A tyrosine on a strand beside a glutamate-rich helix marks this site on a bacterial DUF2023 domain-containing protein. The binder is an antibody Fv, numbered sequentially along each chain. All structures and outcomes here come from computational prediction, not from experiment.

Target: MELFKNLIYEYKKGMRDLALYTCESDLVEEFIIILEKMKIQYLFINLPKNKSNLFFGNPFCLEIVRRFSNKELSKLSPYEDFILGIMLGYSRNEQYHRVLSRI

Starting Fv: VH: QVQLQESGPGLVKPSETLSLTCTVSGGSITGSLVLWTWIRQSPGKGLEWIGHINRRKRTFYNPSLKSRLTISIDTSKTQFSLKLSSVTAADTAIYYCVRWDLRTNSDIWGQGTMVTVSS VL: DIQMTQSPSSLSASVGDRVTITCQASQDIFYKLNWYQQKPGKAPKLLIYDADALRTGVPSRFSGSGSGTDFTFTISSLQPEDIATYFCQHNGALLIAFGGGTKVEIK

Backbone model:
């Protein structure tokens, strides 16, 4: 819950355009209710073992995620993985090096 | 196959409480990301969402009905229910119970039951 | 609250005609819009979810498009069995809202 609230804070302050919160699928409903009350757009992706990836933030970023070639993040192409890392606000230099090592 | 069936009185007097039960067969009602939902349809108003309840008994109500509305779930009987108090002729409708699965974007509807509010 | 404004309220068309129904949300709902078909005496049947995704078993003459606030439902070639009322619906966890419906008839 505290990590989720920090991600919302960062998004609302303009510190990130897209957030990813991985949680138990049983709890996704509680988180999407919070997002809906705050009028923050989201999408979620079911994962094995009762886990879900909950993405929320800028609708353009969400549409990009929705169009990825694979729902499993570990199976994204190197360029899709790079785009995601940049949108999530990860260290840009680390993302540059990461994508170059994989192509 | 999961199936839903509404049951309850077809006629309710004004000012009394409308009470309906949805019986779920062919599956349990303990699944995650499932909303157990009541929807009604009146001849003049079309489809109206009443509210829903999840397996943890968290309820979400249409604000226009919230003050008169109770939705509950009984996992041991595989049932969920609707109570709408202080009914008027405006509550006359076909009432549907619905299983909304947020994980698969799927729904399962009961057959619907007609409830008439009349003296 | 989210209001769904659907038009037209009714239409008549010939077999083989292209039929178009529109739905407008009072605020941005992203792609979270469904289309339902309801025949007399039956519960509504989901045809299209997430604006443009066709349910398994639904004929390919049915399609949907749009995002944000403006959505369109199309029957490319109307068939006699398509006589029904069609509804758009926003499917949120906090709030579910339906359009007023479009009654489709054959001339």
């Amino acid at each position: 819950m505290e990590l989720f609230k920090n991600l919302i804070y960062e998004y609302k302050k303009g510190m990130r355009d897209l957030a990813l919160y991985t949680c138990e699928s049983d709890l996704v409903e509680e988180f999407i209710i919070i997002l809906e009350k705050m009028k923050i757009q989201y999408l979620f992706i079911n994962l094995p073992k009762n886990k879900s990836n909950l993405f929320f933030g800028n609708p353009f970023c969400l549409e990009i995620v929705r169009r990825f070639s694979n729902k499993e993040l570990s199976k994204l192409s190197p360029y899709e993985d790079f785009i995601l890392g940049i949108m999530l606000g990860y260290s840009r230099n680390e993302q540059y090096h990461r994508v170059l090592s994989r192509i | 196959q999961v199936q839903l069936q509404e049951s309850g009185p077809g006629l309710v007097k004004p000012s009394e409480t409308l009470s309906l039960t949805c019986t779920v067969s062919g599956g349990s009602i303990t699944g995650s990301l499932v909303l157990w939902t009541w929807i009604r349809q009146s001849p003049g108003k079309g489809l109206e969402w009443i509210g829903h309840i999840n397996r943890r008994k968290r309820t979400f109500y249409n604000p226009s009905l919230k003050s008169r509305l109770t939705i509950s779930i009984d996992t041991s009987k595989t049932q969920f229910s609707l109570k709408l108090s202080s009914v008027t002729a405006a509550d006359t409708a076909i009432y549907y119970c619905v299983r909304w699965d947020l994980r698969t974007n799927s729904d399962i509807w009961g057959q619907g039951t007609m409830v008439t509010v009349s003296s | 609250d989210i209001q769904m404004t659907q038009s037209p309220s009714s239409l008549s068309a010939s077999v083989g005609d292209r039929v178009t129904i529109t739905c407008q949300a009072s605020q941005d709902i992203f792609y979270k819009l469904n289309w339902y078909q309801q025949k007399p005496g039956k519960a509504p049947k989901l045809l299209i979810y997430d604006a443009d995704a066709l349910r398994t078993g639904v004929p390919s003459r049915f399609s949907g498009s749009g995002s944000g606030t403006d959505f369109t439902f199309t029957i490319s070639s109307l068939q006699p069995e398509d006589i029904a009322t069609y509804f758009c619906q926003h499917n949120g966890a906090l709030l579910i809202a339906f359009g007023g419906g479009t009654k489709v008839e054959i001339k």

Each mutant is built on and compared with the reference, the best design so far. Residues labelled heavy-chain or light-chain, and their replacements, are the antibody's; all others are the target's.

The first mutant is light-chain Q27→D/F30→Y, in CDR-L1, where the glutamine grazes K39 and the phenylalanine rests on Q41, L62 and E63. Predicted binding is unchanged, and the reference stays. The aspartate pairs with K39, and the tyrosine adds hydrogen bonds to L62 and E63, perhaps only repaying the cost of displacing water.

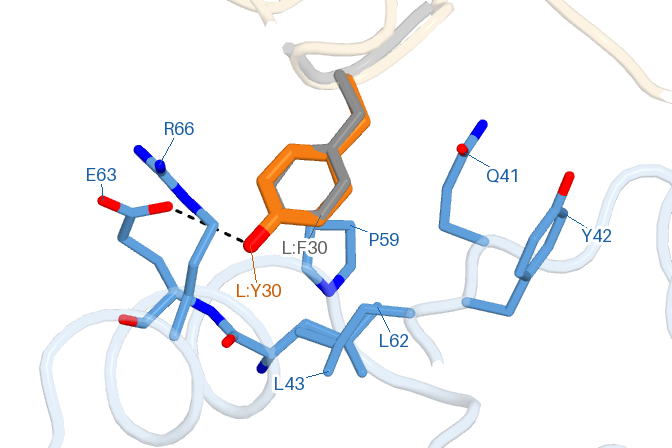
Light-chain F30→Y near Q41, L62 and E63, with the old side chain gray, the new one orange and target residues blue. The close-ups each come from a single predicted structure, whose polar contacts are dashed; the discussion ignores those that don't recur across predictions.

Light-chain K32→V replaces a CDR-L1 lysine that lies against Y42 and hydrogen-bonds to its backbone. Predicted binding is greatly reduced, with no reliable pose. Valine probably lacks both the reach and the donor group to engage this strand.

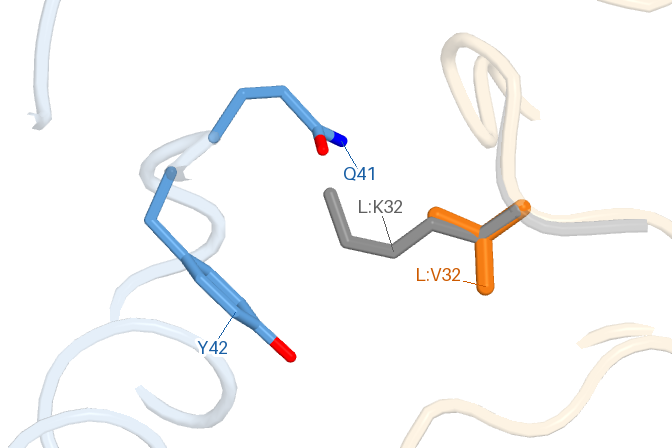
Light-chain K32→V near Q41 and Y42, overlaid on the reference pose.

Light-chain K32→I/G92→D alters the same lysine and a CDR-L3 glycine that brushes E36. The model cannot place this mutant confidently, and predicted binding is sharply reduced. Losing the lysine may suffice, though an aspartate near E36 could add repulsion.

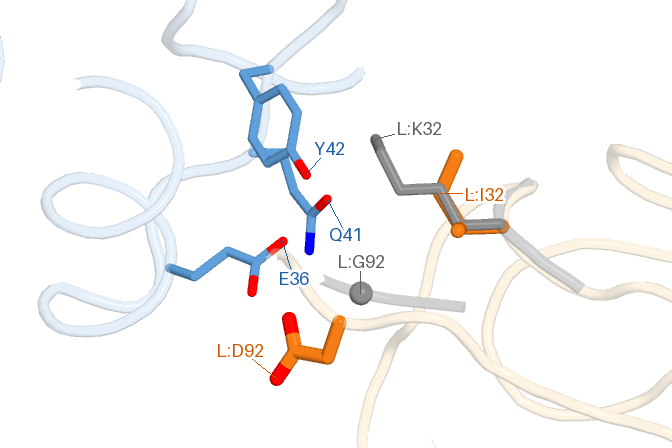
Light-chain K32→I/G92→D near E36, Q41 and Y42, overlaid on the reference pose.

Heavy-chain R56→Y/light-chain A93→G combines a CDR-H2 position skirting D26 and L27 with a CDR-L3 position that touches I32 and bonds to E36 through its backbone. Predicted binding is much reduced and the pose uncertain. Glycine may sacrifice packing and loosen the loop, but this mutant cannot separate the replacements.

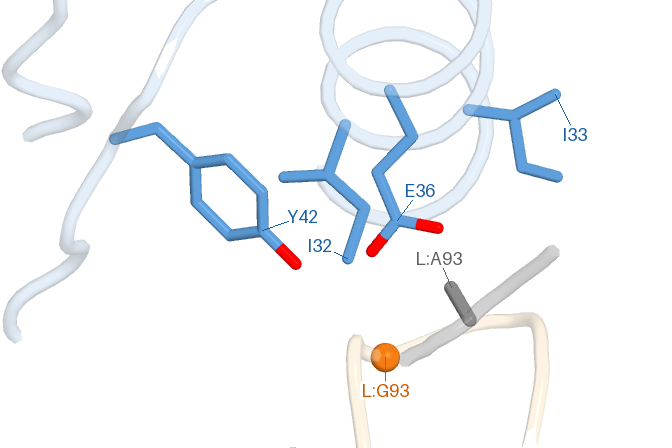
Light-chain A93→G near I32 and E36, overlaid on the reference pose.

Light-chain K32→F puts an aromatic ring in place of the lysine bonded to Y42. Predicted binding is reduced. The ring still packs against Y42 but cannot hydrogen-bond to its backbone, which may explain why it does better than valine yet worse than lysine.

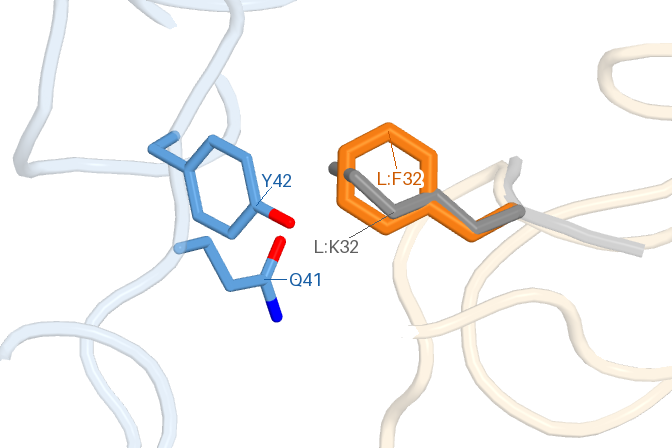
Light-chain K32→F beside Q41 and Y42.

Light-chain A93→I enlarges the alanine that touches I32. Predicted binding is improved, and this mutant becomes the reference. Isoleucine keeps the backbone bond to E36 and spreads across E29, I32 and I33, probably burying a nonpolar patch that alanine leaves partly open.

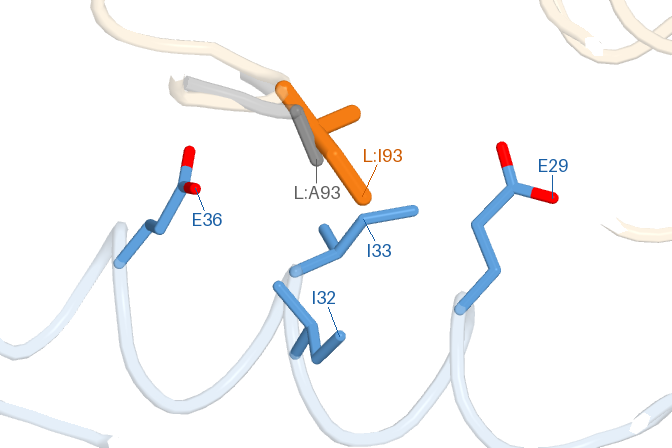
Light-chain A93→I among E29, I32, I33 and E36.

Next door, light-chain G92→A adds a methyl group where glycine only skims E36 and Y42. Predicted binding holds steady, so glycine stays. Alanine makes only faint contact with E36 and seems to bury little.

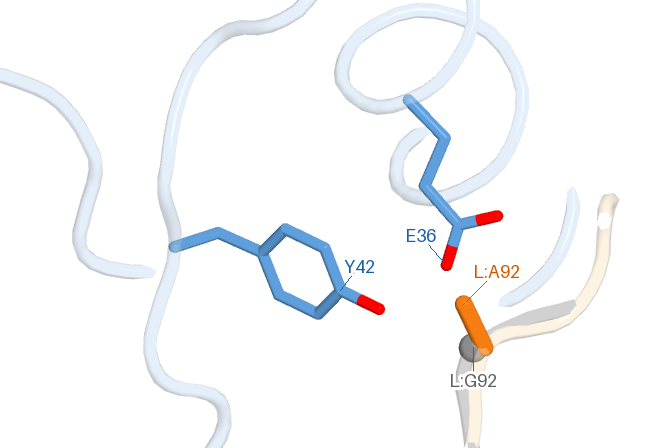
Light-chain G92→A near E36 and Y42.

Heavy-chain R103→Y/light-chain F30→N changes a CDR-H3 arginine lying on N46, with a backbone bond to it, and the ring covering Q41, L62 and E63. The result is a large reduction in predicted binding. Tyrosine packs along F44, I45 and N46 and bonds to K71, while asparagine hardly reaches the target. The lost ring is a plausible cause, though not an isolated one.

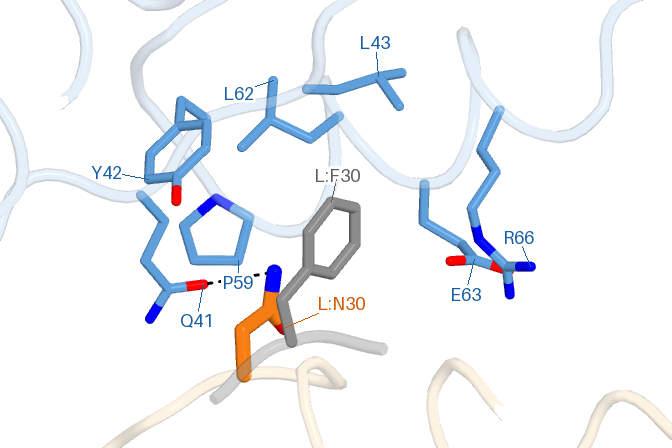
Light-chain F30→N near Q41, P59, L62 and E63.

Heavy-chain S32→D/light-chain L95→I alters residues in marginal contact with D26 and E36, respectively. Predicted binding is unchanged, and neither is kept. The aspartate sits close to the like-charged D26, whose salt bridge shifts from heavy-chain R55 to R56; these arginines may cushion the repulsion. Isoleucine remains peripheral.

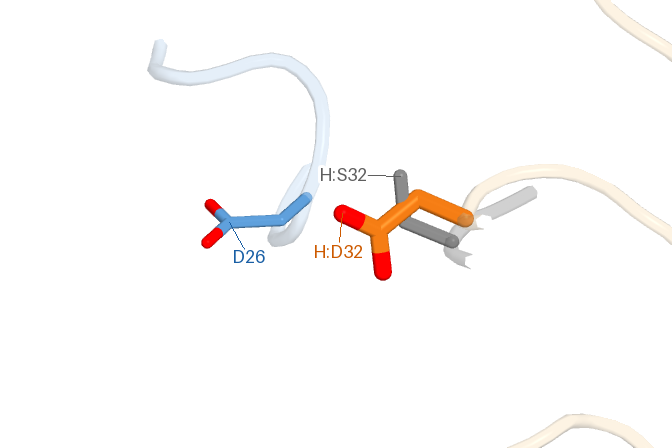
Heavy-chain S32→D beside D26.

In heavy-chain N54→R/light-chain I29→Q, the CDR-H2 asparagine starts out hydrogen-bonded to E29, and the CDR-L1 isoleucine grazes Q41. Predicted binding stays level, leaving the reference in place. Arginine forms salt bridges with E29 and E30, while glutamine adds little. Heavy-chain R55 trades D26 for E29 and heavy-chain R103 loses its bond to N46, so gains and losses may cancel.

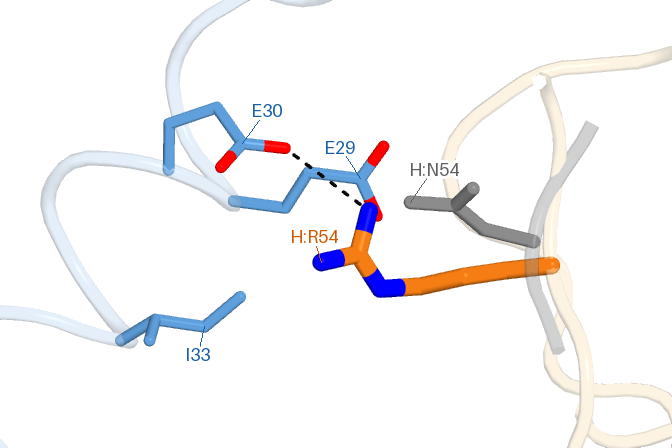
Heavy-chain N54→R near E29, E30 and I33.

Heavy-chain R56→Y now comes alone, at the fringe of D26 and L27. It leaves predicted binding unchanged and is not retained. Tyrosine scarcely meets D26. This tolerance suggests that light-chain A93→G drove the earlier loss, although the reference has since changed.

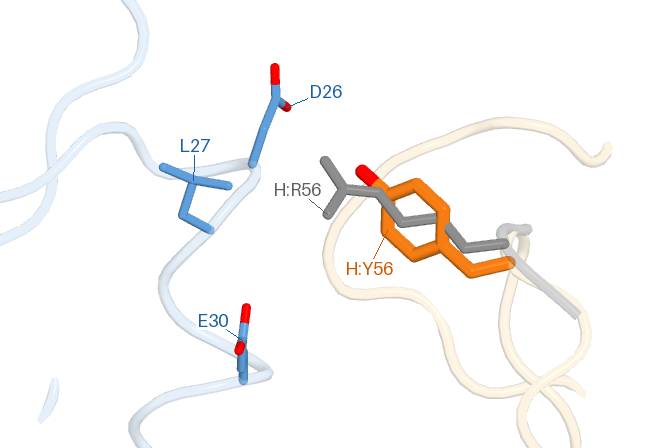
Heavy-chain R56→Y near D26, L27 and E30.

Heavy-chain L33→N/L102→M replaces a CDR-H1 leucine resting on S25 and V28 and a CDR-H3 leucine just reaching F44 and N46. Predicted binding is improved, and both enter the reference. Asparagine hydrogen-bonds to E29, N46 and the S25 backbone, while flexible methionine settles against E29 and F44. Either or both could be responsible.

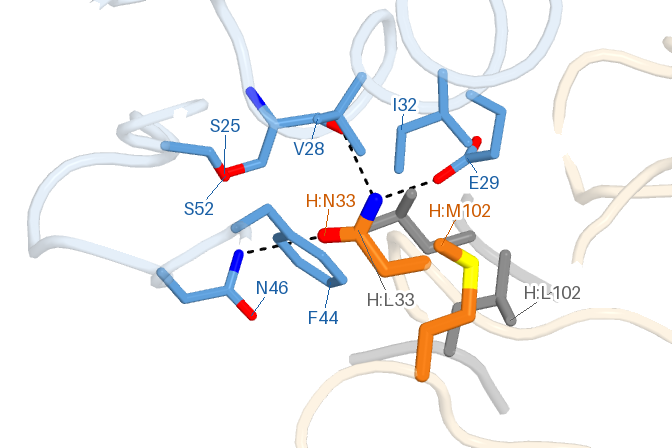
Heavy-chain L33→N/L102→M among S25, V28, E29, F44 and N46.

Heavy-chain S32→A removes a hydroxyl on the outskirts of S25, D26 and N50. There is no real change in predicted binding, and serine stays. Alanine is similarly distant, suggesting that the hydroxyl contributes little in this reference.

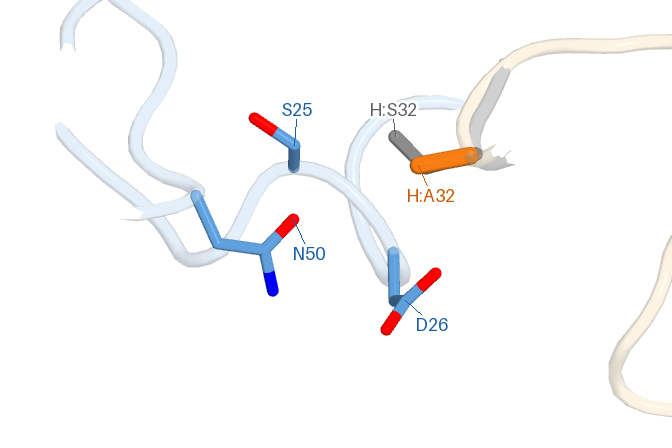
Heavy-chain S32→A near S25, D26 and N50.

Heavy-chain L35→V/light-chain I29→W changes CDR-H1 and CDR-L1 residues that lightly touch E29 and Q41, respectively. Predicted binding is strongly reduced. Valine remains marginal, whereas tryptophan presses on Y42, and the hydrogen bonds from light-chain D28 and K32 to Q41 and Y42 disappear. The bulky ring may displace the loop, though valine could share the blame.

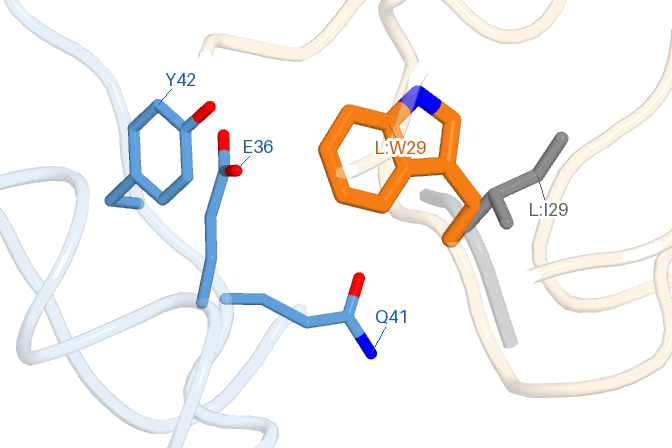
Light-chain I29→W near E36, Q41 and Y42.

Heavy-chain N33→I replaces the asparagine bonded to S25, E29 and N46. This reduces predicted binding, so asparagine stays. Isoleucine packs against V28, E29 and F44 but offers no side-chain hydrogen bonds, suggesting that this spot prefers a polar partner.

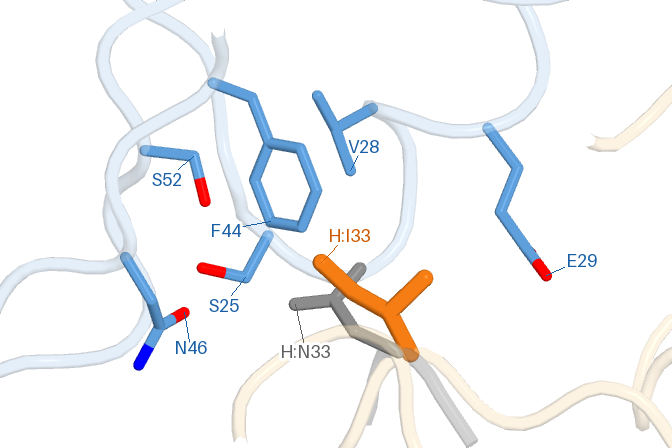
Heavy-chain N33→I among S25, V28, E29, F44 and N46.

Heavy-chain L35→F enlarges the leucine that only just reaches E29. Predicted binding is improved, giving a new reference. The ring packs against E29, probably filling spare room. Nearby, heavy-chain S32 bonds to D26, and heavy-chain N33 exchanges its side-chain bonds to E29 and N46 for a backbone bond to E29.

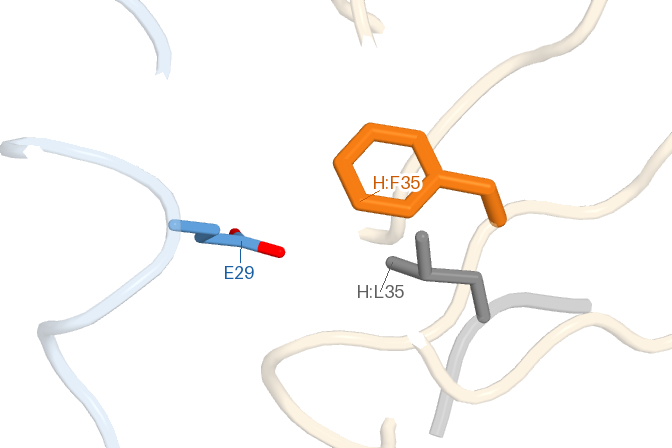
Heavy-chain L35→F beside E29.

Light-chain I29→V/Y31→I trims the isoleucine near Q41 and the tyrosine lying on L43 and R66. With this pair, predicted binding is improved, and both are carried forward. Valine stays peripheral, isoleucine touches only R66, and light-chain K32 loses its hold on Y42. These contacts do not explain the gain.

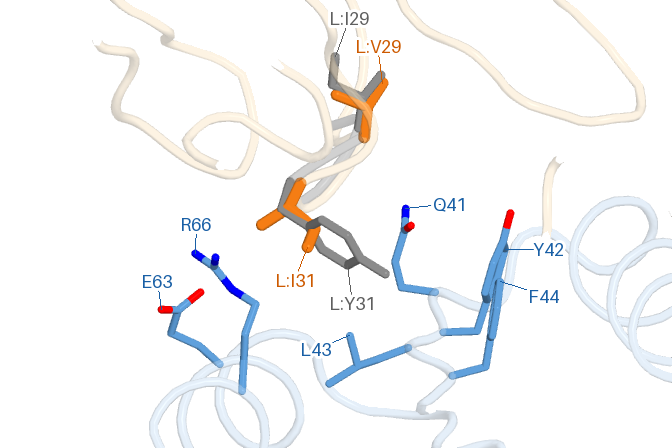
Light-chain I29→V/Y31→I near Q41, Y42, L43 and R66.

Heavy-chain N33→D/light-chain L94→G changes the asparagine bonded to S25 and E29 and a CDR-L3 leucine packed against E36 and K37. Predicted binding is greatly reduced, and the reference stands. Aspartate loses the hydrogen bonds and brings negative charge close to E29; glycine keeps the backbone bond to E36 but gives up the packing. Both probably hurt, in unknown proportion.

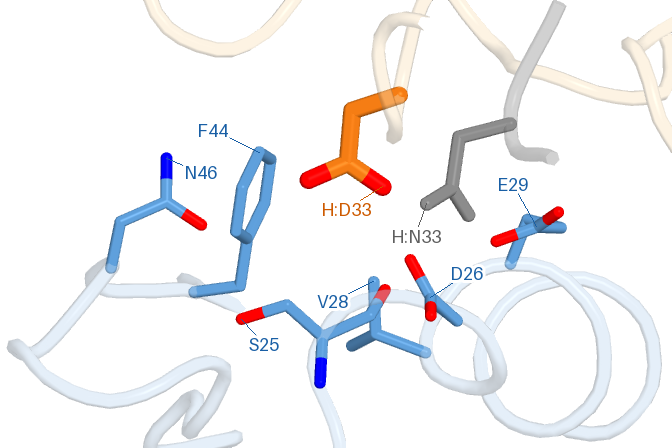
Heavy-chain N33→D near S25, D26, E29 and N46.

The best design carries heavy-chain L33→N/L35→F/L102→M and light-chain I29→V/Y31→I/A93→I. Its modelled interface is confident, and its predicted binding is greatly improved over the start.

Final Fv: VH: QVQLQESGPGLVKPSETLSLTCTVSGGSITGSNVFWTWIRQSPGKGLEWIGHINRRKRTFYNPSLKSRLTISIDTSKTQFSLKLSSVTAADTAIYYCVRWDMRTNSDIWGQGTMVTVSS VL: DIQMTQSPSSLSASVGDRVTITCQASQDVFIKLNWYQQKPGKAPKLLIYDADALRTGVPSRFSGSGSGTDFTFTISSLQPEDIATYFCQHNGILLIAFGGGTKVEIK

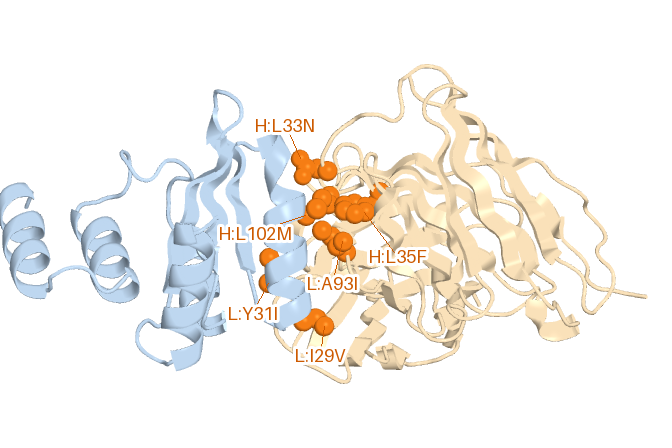
The final complex, with the target pale blue, the binder pale orange and side chains that differ from the start as orange spheres.

The predictions favor close packing on the helix around E29, I32 and I33: isoleucine at light-chain 93, phenylalanine at heavy-chain 35 and, less certainly, methionine at heavy-chain 102, which also reaches F44. Beside S25 and E29, they favor a neutral hydrogen-bonding residue, asparagine, at heavy-chain 33. The backbone of light-chain 93 and 94 holds E36, and an aromatic ring at light-chain 30 suits the surface of Q41, L62 and E63. Lysine is the preferred residue tried at light-chain 32, although its Y42 contact is absent from the final model.

The predictions argue against nonpolar replacements at light-chain 32 and heavy-chain 33. On evidence from paired replacements only, they also discourage bulk at light-chain 29, a small polar residue at light-chain 30, glycine at light-chain 93 or 94, and negative charge beside E29. The mutants that introduce salt-bridging side chains show no gain in predicted binding, so on this acidic site a snug fit appears to count for more than added charge.